The target is an SCP2 domain-containing protein from Bacillales.

Target sequence: MSTEEKIQKLADQMNNNPEHIQHLERTYHFELKTEGLHGIAFTGRSVQVQSNPVPGEADCVLKMSDKNFEKLLDGDWNPTTAYMTGQLKIDGEISHALKLHHVVKQYQS

Starting nanobody, numbered sequentially rather than by an antibody scheme: EVQLVESGGGVVQPGGSLRLSCAASGFTLSDYPMYWYRQAAGIERELIAAILTGGTEAYVDSVKGRFTISRDNSENTMYLQMNSLRAEDTGLYYCARFVIDDDEDYLNGGYFSWGQGTLVTVSS

Predicted structure:
Amino acid sequence: MSTEEKIQKLADQMNNNPEHIQHLERTYHFELKTEGLHGIAFTGRSVQVQSNPVPGEADCVLKMSDKNFEKLLDGDWNPTTAYMTGQLKIDGEISHALKLHHVVKQYQS
Amino acid sequence: EVQLVESGGGVVQPGGSLRLSCAASGFTLSDYPMYWYRQAAGIERELIAAILTGGTEAYVDSVKGRFTISRDNSENTMYLQMNSLRAEDTGLYYCARFVIDDDEDYLNGGYFSWGQGTLVTVSS
């Protein structure tokens, strides 16, 4: 399953049950070491995967390896420890990464 | 009401030690990820240590091996043991709690709740 397909699958789960994304209005970009730039936009009631993310237009940019991004999507990668060890770099507030982790975990079985 | 009260700051010489405390009231400290930040004059606050709800500790490289975060759940208190202090460790030290509020989120996805800080001065 490609990175884009994994993001879309998670976004579909969130849109089908938006309980945990209510009131979240934020655009995240993910700068992945190999696969480049991906983006998702939370609109307060839904989430949309960005087909052509424009650099500089996100509220929060999370920079990490492709392998660590898969862990983040699975809810298995703690942003606090990743940030403090340098595995995660953030343009934006660390609180934004903590919220994203919390939200993603709500959709993991 | 929720409160975080830092204490234990003071003046020490390089190579000295201090133990900071963060007393929490109005919530159970072990239910939240908890953080230590510091702020040198004229610089933004920097995250230096964390203890997660499961007890996992994390540190930035500049303090790793010298500082130890811990908590005592019976006292509802978090600690920062600071050893081998250096002049660059001088600053105001804050404890913080990260809070998720899914019902009312004017900060757009959570926020830190802060104490007032305790001053640490490392000087010869």

All structures and binding effects described here are computed predictions, not measurements.

## Variant 1: Asp102Glu

What happens when an acidic side chain in the binder's CDR3 loop grows by one carbon?

Result: Asp102Glu is predicted to be tolerated but brings no gain, so the starting sequence remains the working design. The aspartate only grazes target Lys99 and His102, and the glutamate grazes just His102. Binder Val60 and Asn108 each lose a contact, apparently at little cost.

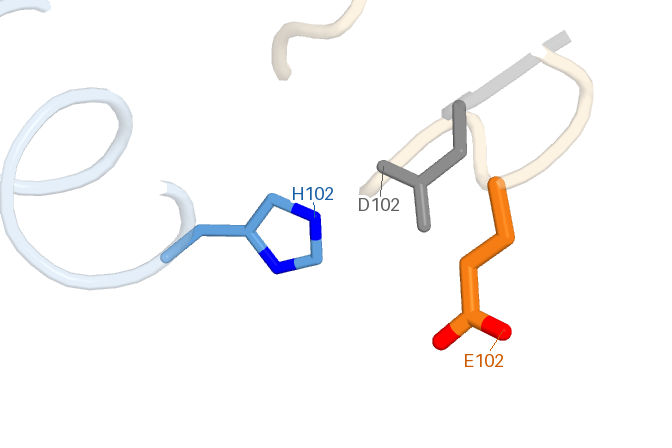
Asp102Glu near target His102, with the old side chain in gray, the new one in orange and the target in blue. These views use one predicted model apiece and draw its polar contacts as dashes; a bond that most other predictions lack is treated as absent in the text.

## Variant 2: Leu107Arg

How does a long, positively charged side chain compare with a hydrophobic one in CDR3?

Result: Leu107Arg is expected to enhance affinity and enters the working design. Leucine brushes target Arg26, whereas arginine lies loosely along His23, Leu24 and Glu25. Binder Phe98 gains packing against target Lys99, and a backbone hydrogen bond to target Arg26 passes from binder Asn108 to Gly109. Arginine plausibly suits this largely polar stretch, with its acidic glutamate, better than leucine does.

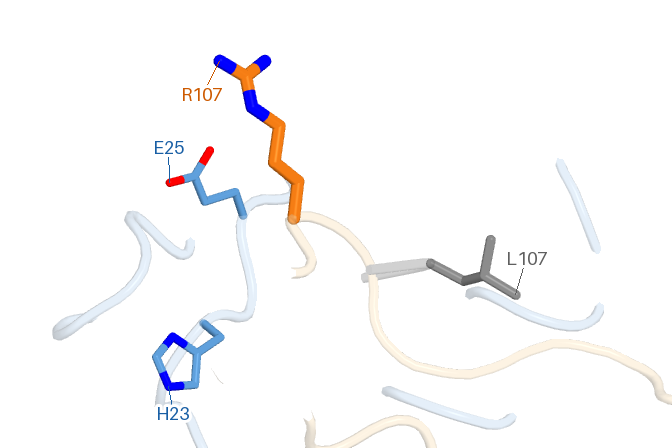
Leu107Arg beside target His23 and Glu25.

## Variant 3: Ala50Ile

What does a larger, branched side chain do at the start of CDR2?

Result: Ala50Ile is strongly disfavored by the calculation and is set aside. Alanine sits in light contact with Thr80 and Met84, one turn apart on a target helix. With isoleucine, the binder cannot be placed reliably on the target, which suggests that this spot has little spare room.

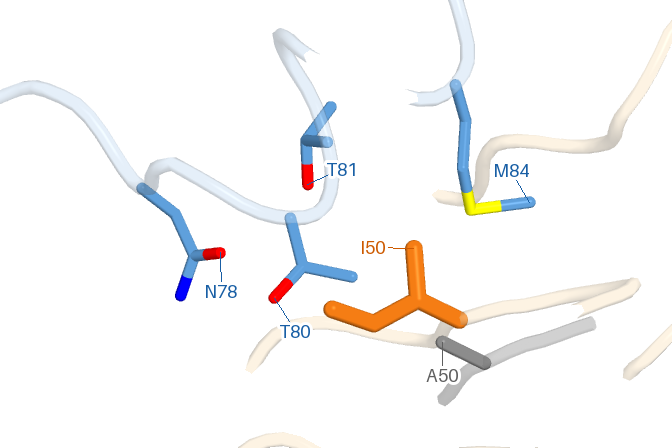
Ala50Ile with target Asn78, Thr80, Thr81 and Met84.

## Variant 4: Leu52Ser

How does the design respond when a CDR2 leucine becomes small and polar?

Result: Leu52Ser is predicted to be severely damaging, so leucine stays. It packs against target Thr80, while the serine variant yields no trustworthy complex. Threonine carries a methyl group as well as a hydroxyl, and serine is probably too short and polar to cover that nonpolar surface.

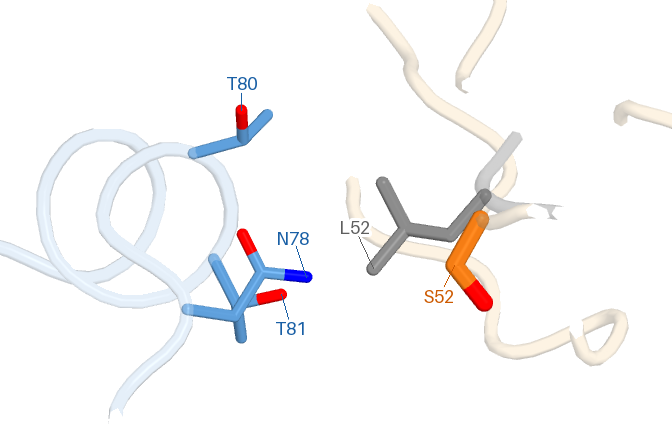
Leu52Ser near target Asn78, Thr80 and Thr81.

## Variant 5: Tyr35Gln

Tyrosine and glutamine can both form hydrogen bonds, so what follows from exchanging them in CDR1?

Result: Tyr35Gln is far inferior by the score and is dropped. The tyrosine both hydrogen-bonds to target Thr80 and packs against it. No dependable binding arrangement emerges with glutamine. A likely reason is that the rigid ring supplies packing that a flexible amide cannot replace.

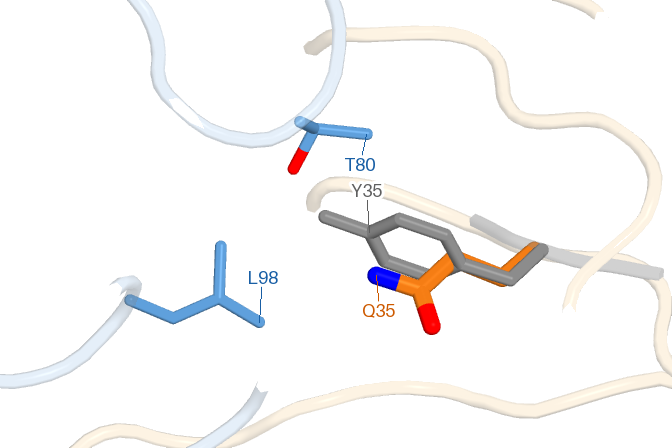
Tyr35Gln with target Thr80 and Leu98.

## Variant 6: Ile100Leu/Glu104Arg

What comes of reshaping one CDR3 side chain while reversing the charge of another?

Result: Ile100Leu/Glu104Arg leaves predicted affinity about the same, and neither mutation is kept. Leucine packs against target His102 just as isoleucine does. Binder position 104 has no lasting contact with the target with either charge, so the interface seems hardly to register the pair.

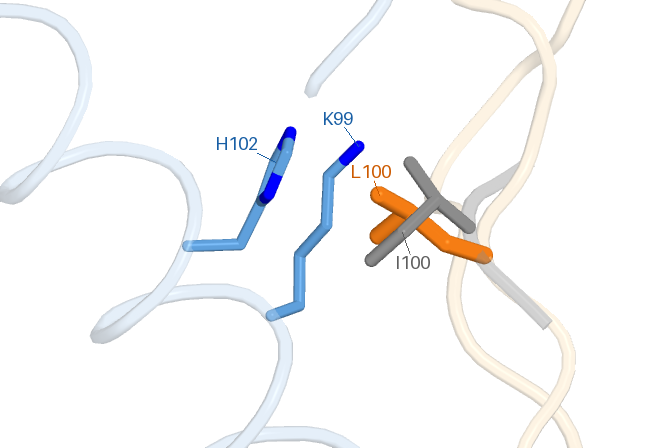
Ile100Leu beside target Lys99 and His102.

## Variant 7: Ala50Phe/Phe112Tyr

How does the binder fare with a new ring in CDR2 and an added hydroxyl in CDR3?

Result: Ala50Phe/Phe112Tyr is expected to reduce affinity sharply, and the working design is unchanged. Binder Ala50 lies close to target Thr80 and Met84, and binder Phe112 rests on target Ile94 and Ser95. The variant's placement is too uncertain to interpret. Crowding at position 50 would agree with Ala50Ile, but this pair cannot separate the two effects.

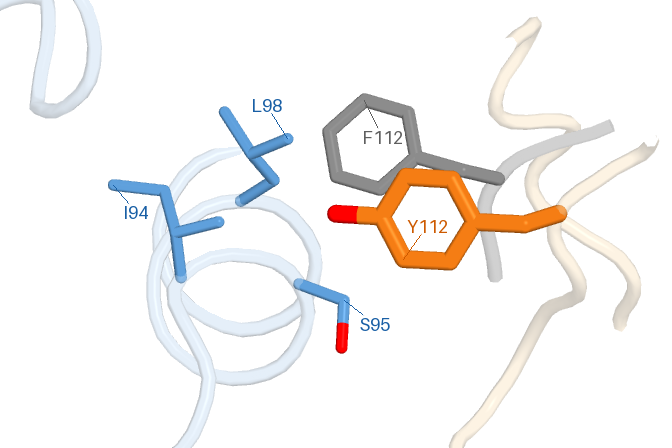
Phe112Tyr with target Ile94, Ser95 and Leu98.

## Variant 8: Phe98Tyr/Phe112Tyr

What if both CDR3 phenylalanines become tyrosines?

Result: The calculation strongly disfavors Phe98Tyr/Phe112Tyr, and both phenylalanines remain. Together they cover a helical patch of the target, Phe98 on Ser95, Leu98 and Lys99, and Phe112 on Ile94 and Ser95. The double tyrosine gives no credible complex. Burying hydroxyls without hydrogen-bond partners is costly, which may be the trouble at either position or both.

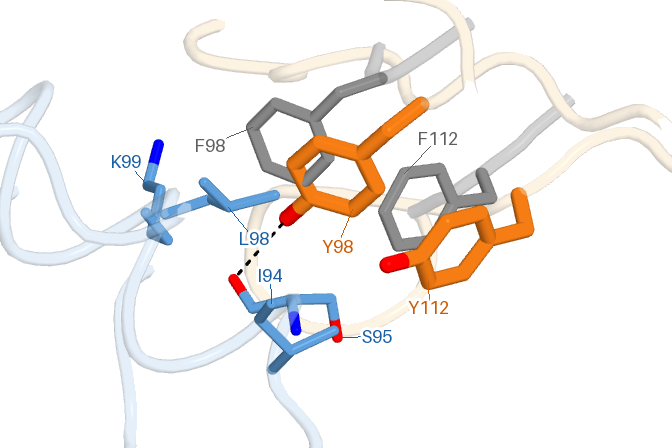
Phe98Tyr/Phe112Tyr with target Ile94, Ser95, Leu98 and Lys99.

## Variant 9: Asn108Gly

What is the effect of removing a CDR3 side chain altogether?

Result: Asn108Gly is predicted to be advantageous and is carried forward. Asparagine only skims target His23 in the working design. Glycine uses its backbone to hydrogen-bond with the backbone of His23 and with target Lys99. Binder Asp102 gains a salt bridge to Lys99, and binder Arg107 bonds to the backbone of target Glu25, although the Phe98 and Gly109 contacts gained in variant 2 disappear. The loop appears to settle differently, perhaps helped by glycine's flexibility.

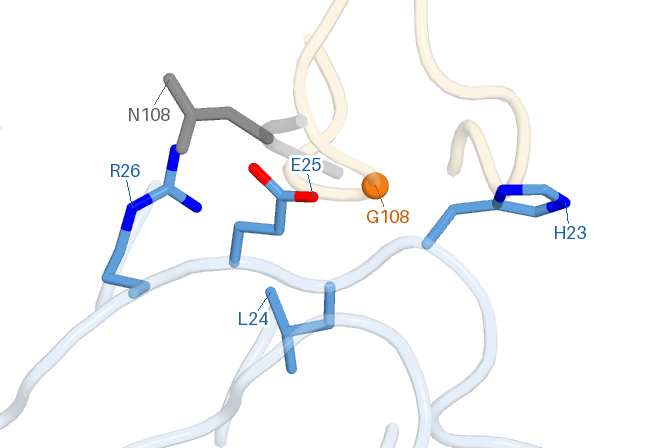
Asn108Gly alongside target His23, Leu24, Glu25 and Arg26.

## Variant 10: Arg107Ser

How does a short, neutral side chain compare with arginine at the neighboring CDR3 position?

Result: Arg107Ser is inferior by the score, so arginine is retained. Serine preserves the backbone pairing and packing with target Glu25. It loses the arginine side chain's hydrogen bond to the Glu25 backbone and its salt bridge with target Asp59, suggesting that reach and positive charge matter in this loop arrangement.

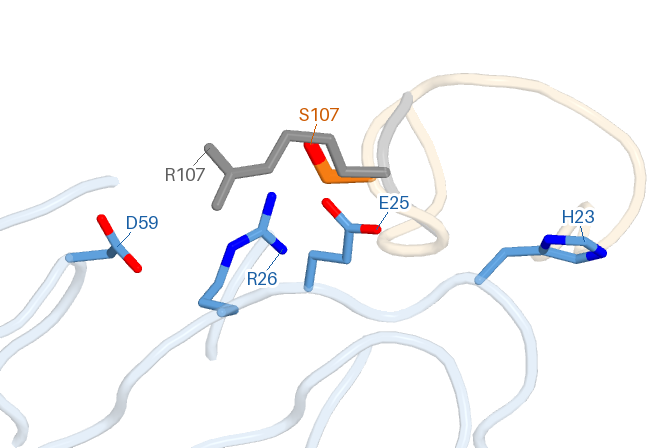
Arg107Ser with target His23, Glu25, Arg26 and Asp59.

## Variant 11: Pro33Asp/Gly54Asp

What happens when CDR1 and CDR2 each receive an aspartate?

Result: Pro33Asp/Gly54Asp is favored by the calculation, and both mutations join the working design. Neither position holds a stable contact with the target before or after, and the salt bridge from binder Asp102 to target Lys99 is lost. The contacts do not explain the gain, and neither mutation can be credited alone.

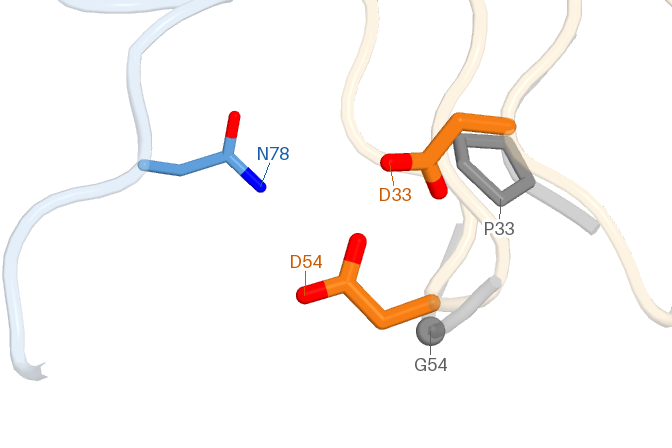
Pro33Asp/Gly54Asp shown with target Asn78.

## Variant 12: Phe112Tyr

What does the extra hydroxyl at CDR3 position 112 do on its own?

Result: Phe112Tyr is expected to reduce affinity and is not adopted. Phenylalanine packs against target Ile94, Ser95 and Leu98, while tyrosine keeps only Ser95. New packing between binder Ile100 and target Lys99 does not make up the difference. The two lost partners are hydrophobic, so this patch seems to prefer a wholly nonpolar ring.

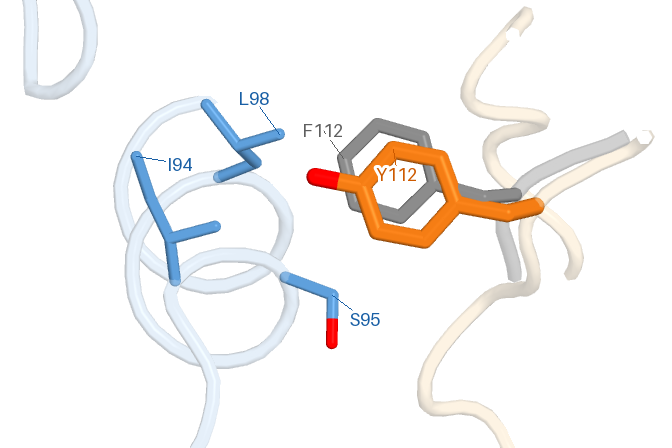
Phe112Tyr beside target Ile94, Ser95 and Leu98.

## Variant 13: Thr56Glu/Gly108Asn

How does a glutamate in CDR2 combine with the return of asparagine to CDR3?

Result: Thr56Glu/Gly108Asn is disfavored by the calculation, and the working design stands. Glutamate packs against target Thr81, which threonine only brushes. Asparagine hydrogen-bonds to target Lys99 and the Gln22 backbone and packs against His23 and Leu24, but gives up glycine's backbone pairing with His23. Further contacts appear elsewhere, so the decline has no clear explanation. A busier interface need not be a better one.

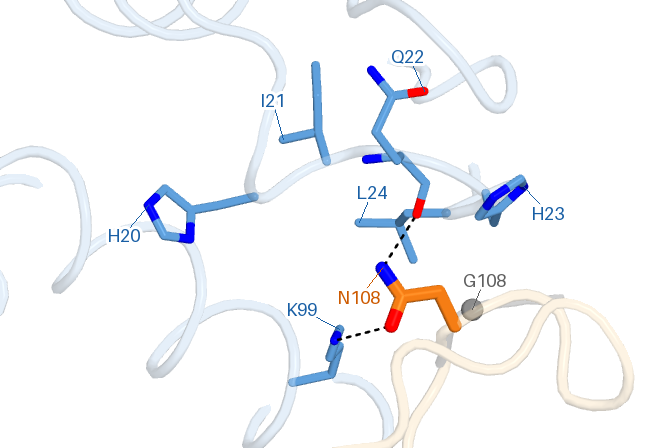
Gly108Asn among target Gln22, His23, Leu24 and Lys99.

## Variant 14: Tyr35Gln/Ala58Phe

What if CDR1 gives up an aromatic ring while CDR2 acquires one?

Result: Tyr35Gln/Ala58Phe is predicted to be highly damaging and is discarded. Phenylalanine extends position 58's packing from target Met84 to Thr81 and Thr85. Glutamine keeps the hydrogen bond to target Thr80, but neither it nor binder Leu52 now packs there. Since Tyr35Gln also fares badly alone, uncovering Thr80 is a plausible cause, and the effect of Ala58Phe remains unknown.

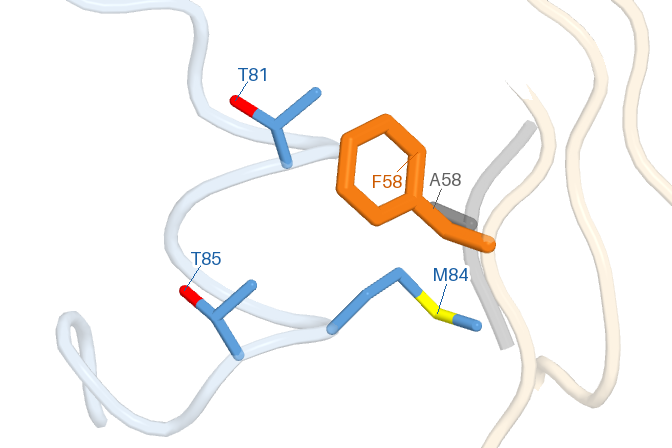
Ala58Phe with target Thr81, Met84 and Thr85.

## Variant 15: Gly109Asp/Phe112Leu

How does CDR3 respond to an added acid and an aliphatic replacement for a ring?

Result: By the score, Gly109Asp/Phe112Leu is inferior, and neither mutation is kept. Aspartate forms a salt bridge with target Arg26, where glycine makes only glancing contact. Leucine, however, merely grazes target Ile94, giving up the ring's packing on Ile94, Ser95 and Leu98. Binder Arg107 also loses contacts with target Glu25. These losses probably outweigh the new charge pair.

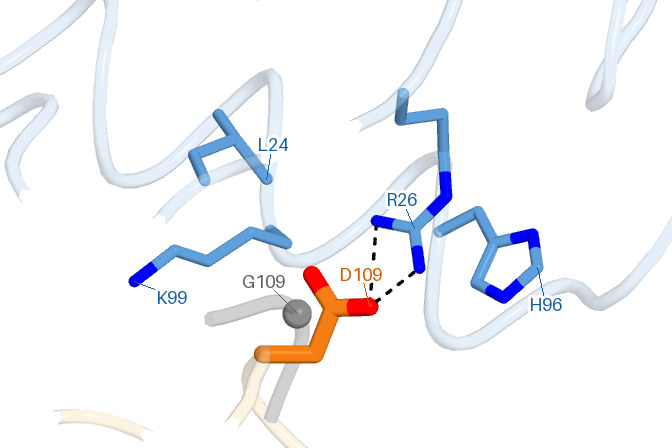
Gly109Asp with target Leu24, Arg26, His96 and Lys99.

## Variant 16: Ile100Gly/Gly108His

What follows when one CDR3 position loses its side chain and another gains one?

Result: Ile100Gly/Gly108His is expected to enhance affinity and becomes the working design. Position 100 trades packing on target His102 for a backbone hydrogen bond to Lys99. At 108, glycine's backbone bonds give way to a histidine that packs against and hydrogen-bonds to target His23. Binder Leu47 gains contact with target Ile94, while binder Arg107 loses its hold on Glu25. The mutations may cooperate, with position 100 taking over the bond to Lys99, but neither is tested alone.

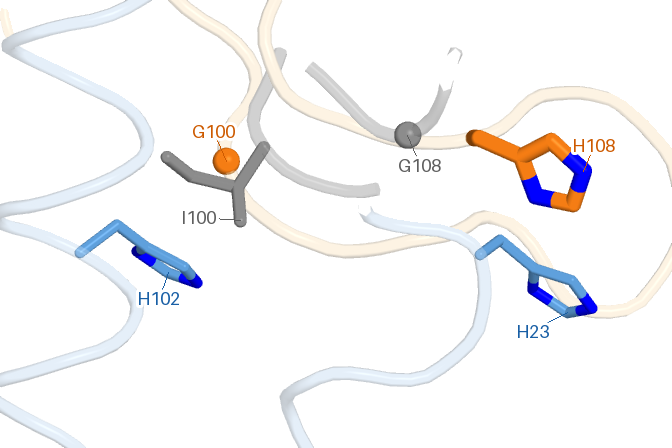
Ile100Gly/Gly108His with target His23 and His102.

## Variant 17: Tyr35Val/Tyr59Asn

What is the effect of replacing tyrosines in CDR1 and CDR2 with smaller residues?

Result: Tyr35Val/Tyr59Asn is heavily disfavored by the calculation, so both tyrosines stay. Valine scarcely reaches target Thr80, and its side chain cannot hydrogen-bond to it. Position 59 touches target Met84 only lightly either way. Binder Leu47, Leu52 and His108 also lose packing, despite some gains elsewhere. Position 35 is the likelier cause, given Tyr35Gln, though this pair does not isolate it.

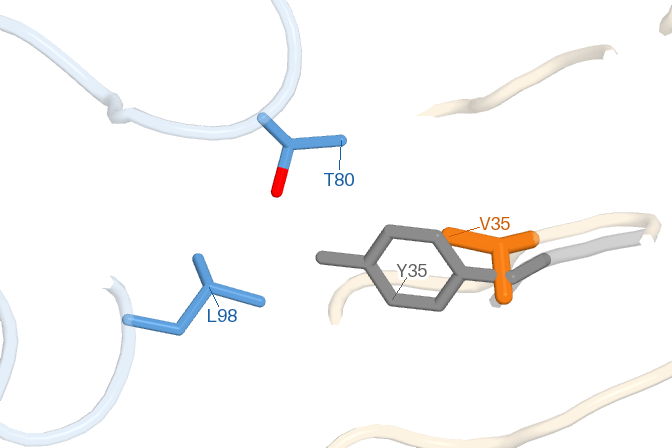
Tyr35Val near target Thr80 and Leu98.

## Variant 18: Ala50Trp

How does tryptophan, with its broad aromatic surface, behave at CDR2 position 50?

Result: Ala50Trp is expected to reduce affinity greatly, and alanine is retained. Where alanine fits lightly beside target Thr80 and Met84, tryptophan leaves the binder without a convincing placement. As with isoleucine and the phenylalanine-containing pair, lack of space is the simplest inference.

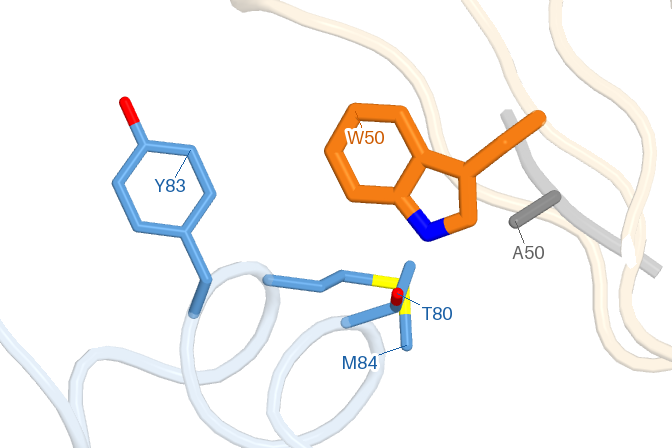
Ala50Trp with target Thr80, Tyr83 and Met84.

## What the predictions favor

The best design is variant 16, which carries Pro33Asp/Gly54Asp/Ile100Gly/Leu107Arg/Asn108His relative to the start. It is far superior to the starting nanobody by the score, and its interface is modelled with confidence.

Final sequence: EVQLVESGGGVVQPGGSLRLSCAASGFTLSDYDMYWYRQAAGIERELIAAILTDGTEAYVDSVKGRFTISRDNSENTMYLQMNSLRAEDTGLYYCARFVGDDDEDYRHGGYFSWGQGTLVTVSS

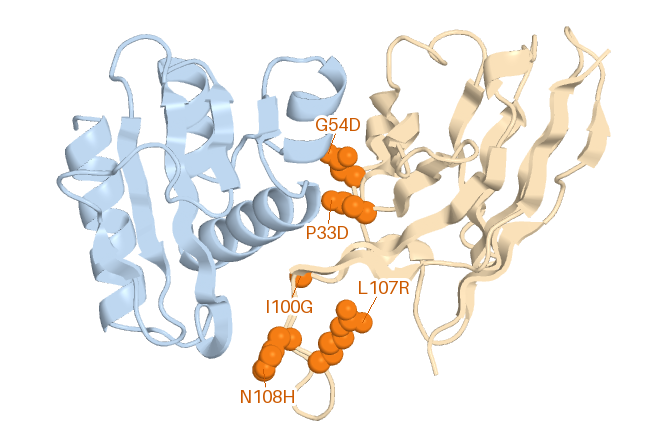
The whole final complex, with the target in pale blue, the binder in pale orange and side chains that differ from the start as orange spheres.

The predictions favor a binder that covers two helical patches on this target. At the first, target Thr80 is best met by a ring that also hydrogen-bonds, binder Tyr35, and by a hydrophobic neighbor, Leu52. Binder Ala58 rests on target Thr81 and Met84, while framework Leu47 spans target Tyr83, Met84 and Ile94. At the second, the nonpolar rings of binder Phe98 and Phe112 lie against target Ser95 and Leu98.

Around this core, the calculation favors polar contacts from CDR3: the Gly100 backbone to target Lys99, Asp101 to target His102, and His108 to target His23. Arginine is preferred at binder position 107 in the comparisons made, and the aspartates at 33 and 54 are favored as a pair, although none of these holds a steady contact in the final model.

The changes to avoid, by these predictions, are added bulk at binder position 50, loss of the tyrosine at 35, a small polar residue at 52, and tyrosine at 112, alone or together with tyrosine at 98. Extra contacts elsewhere are not predicted to rescue the variants that lose their packing on target Thr80 or strip the ring from binder position 112.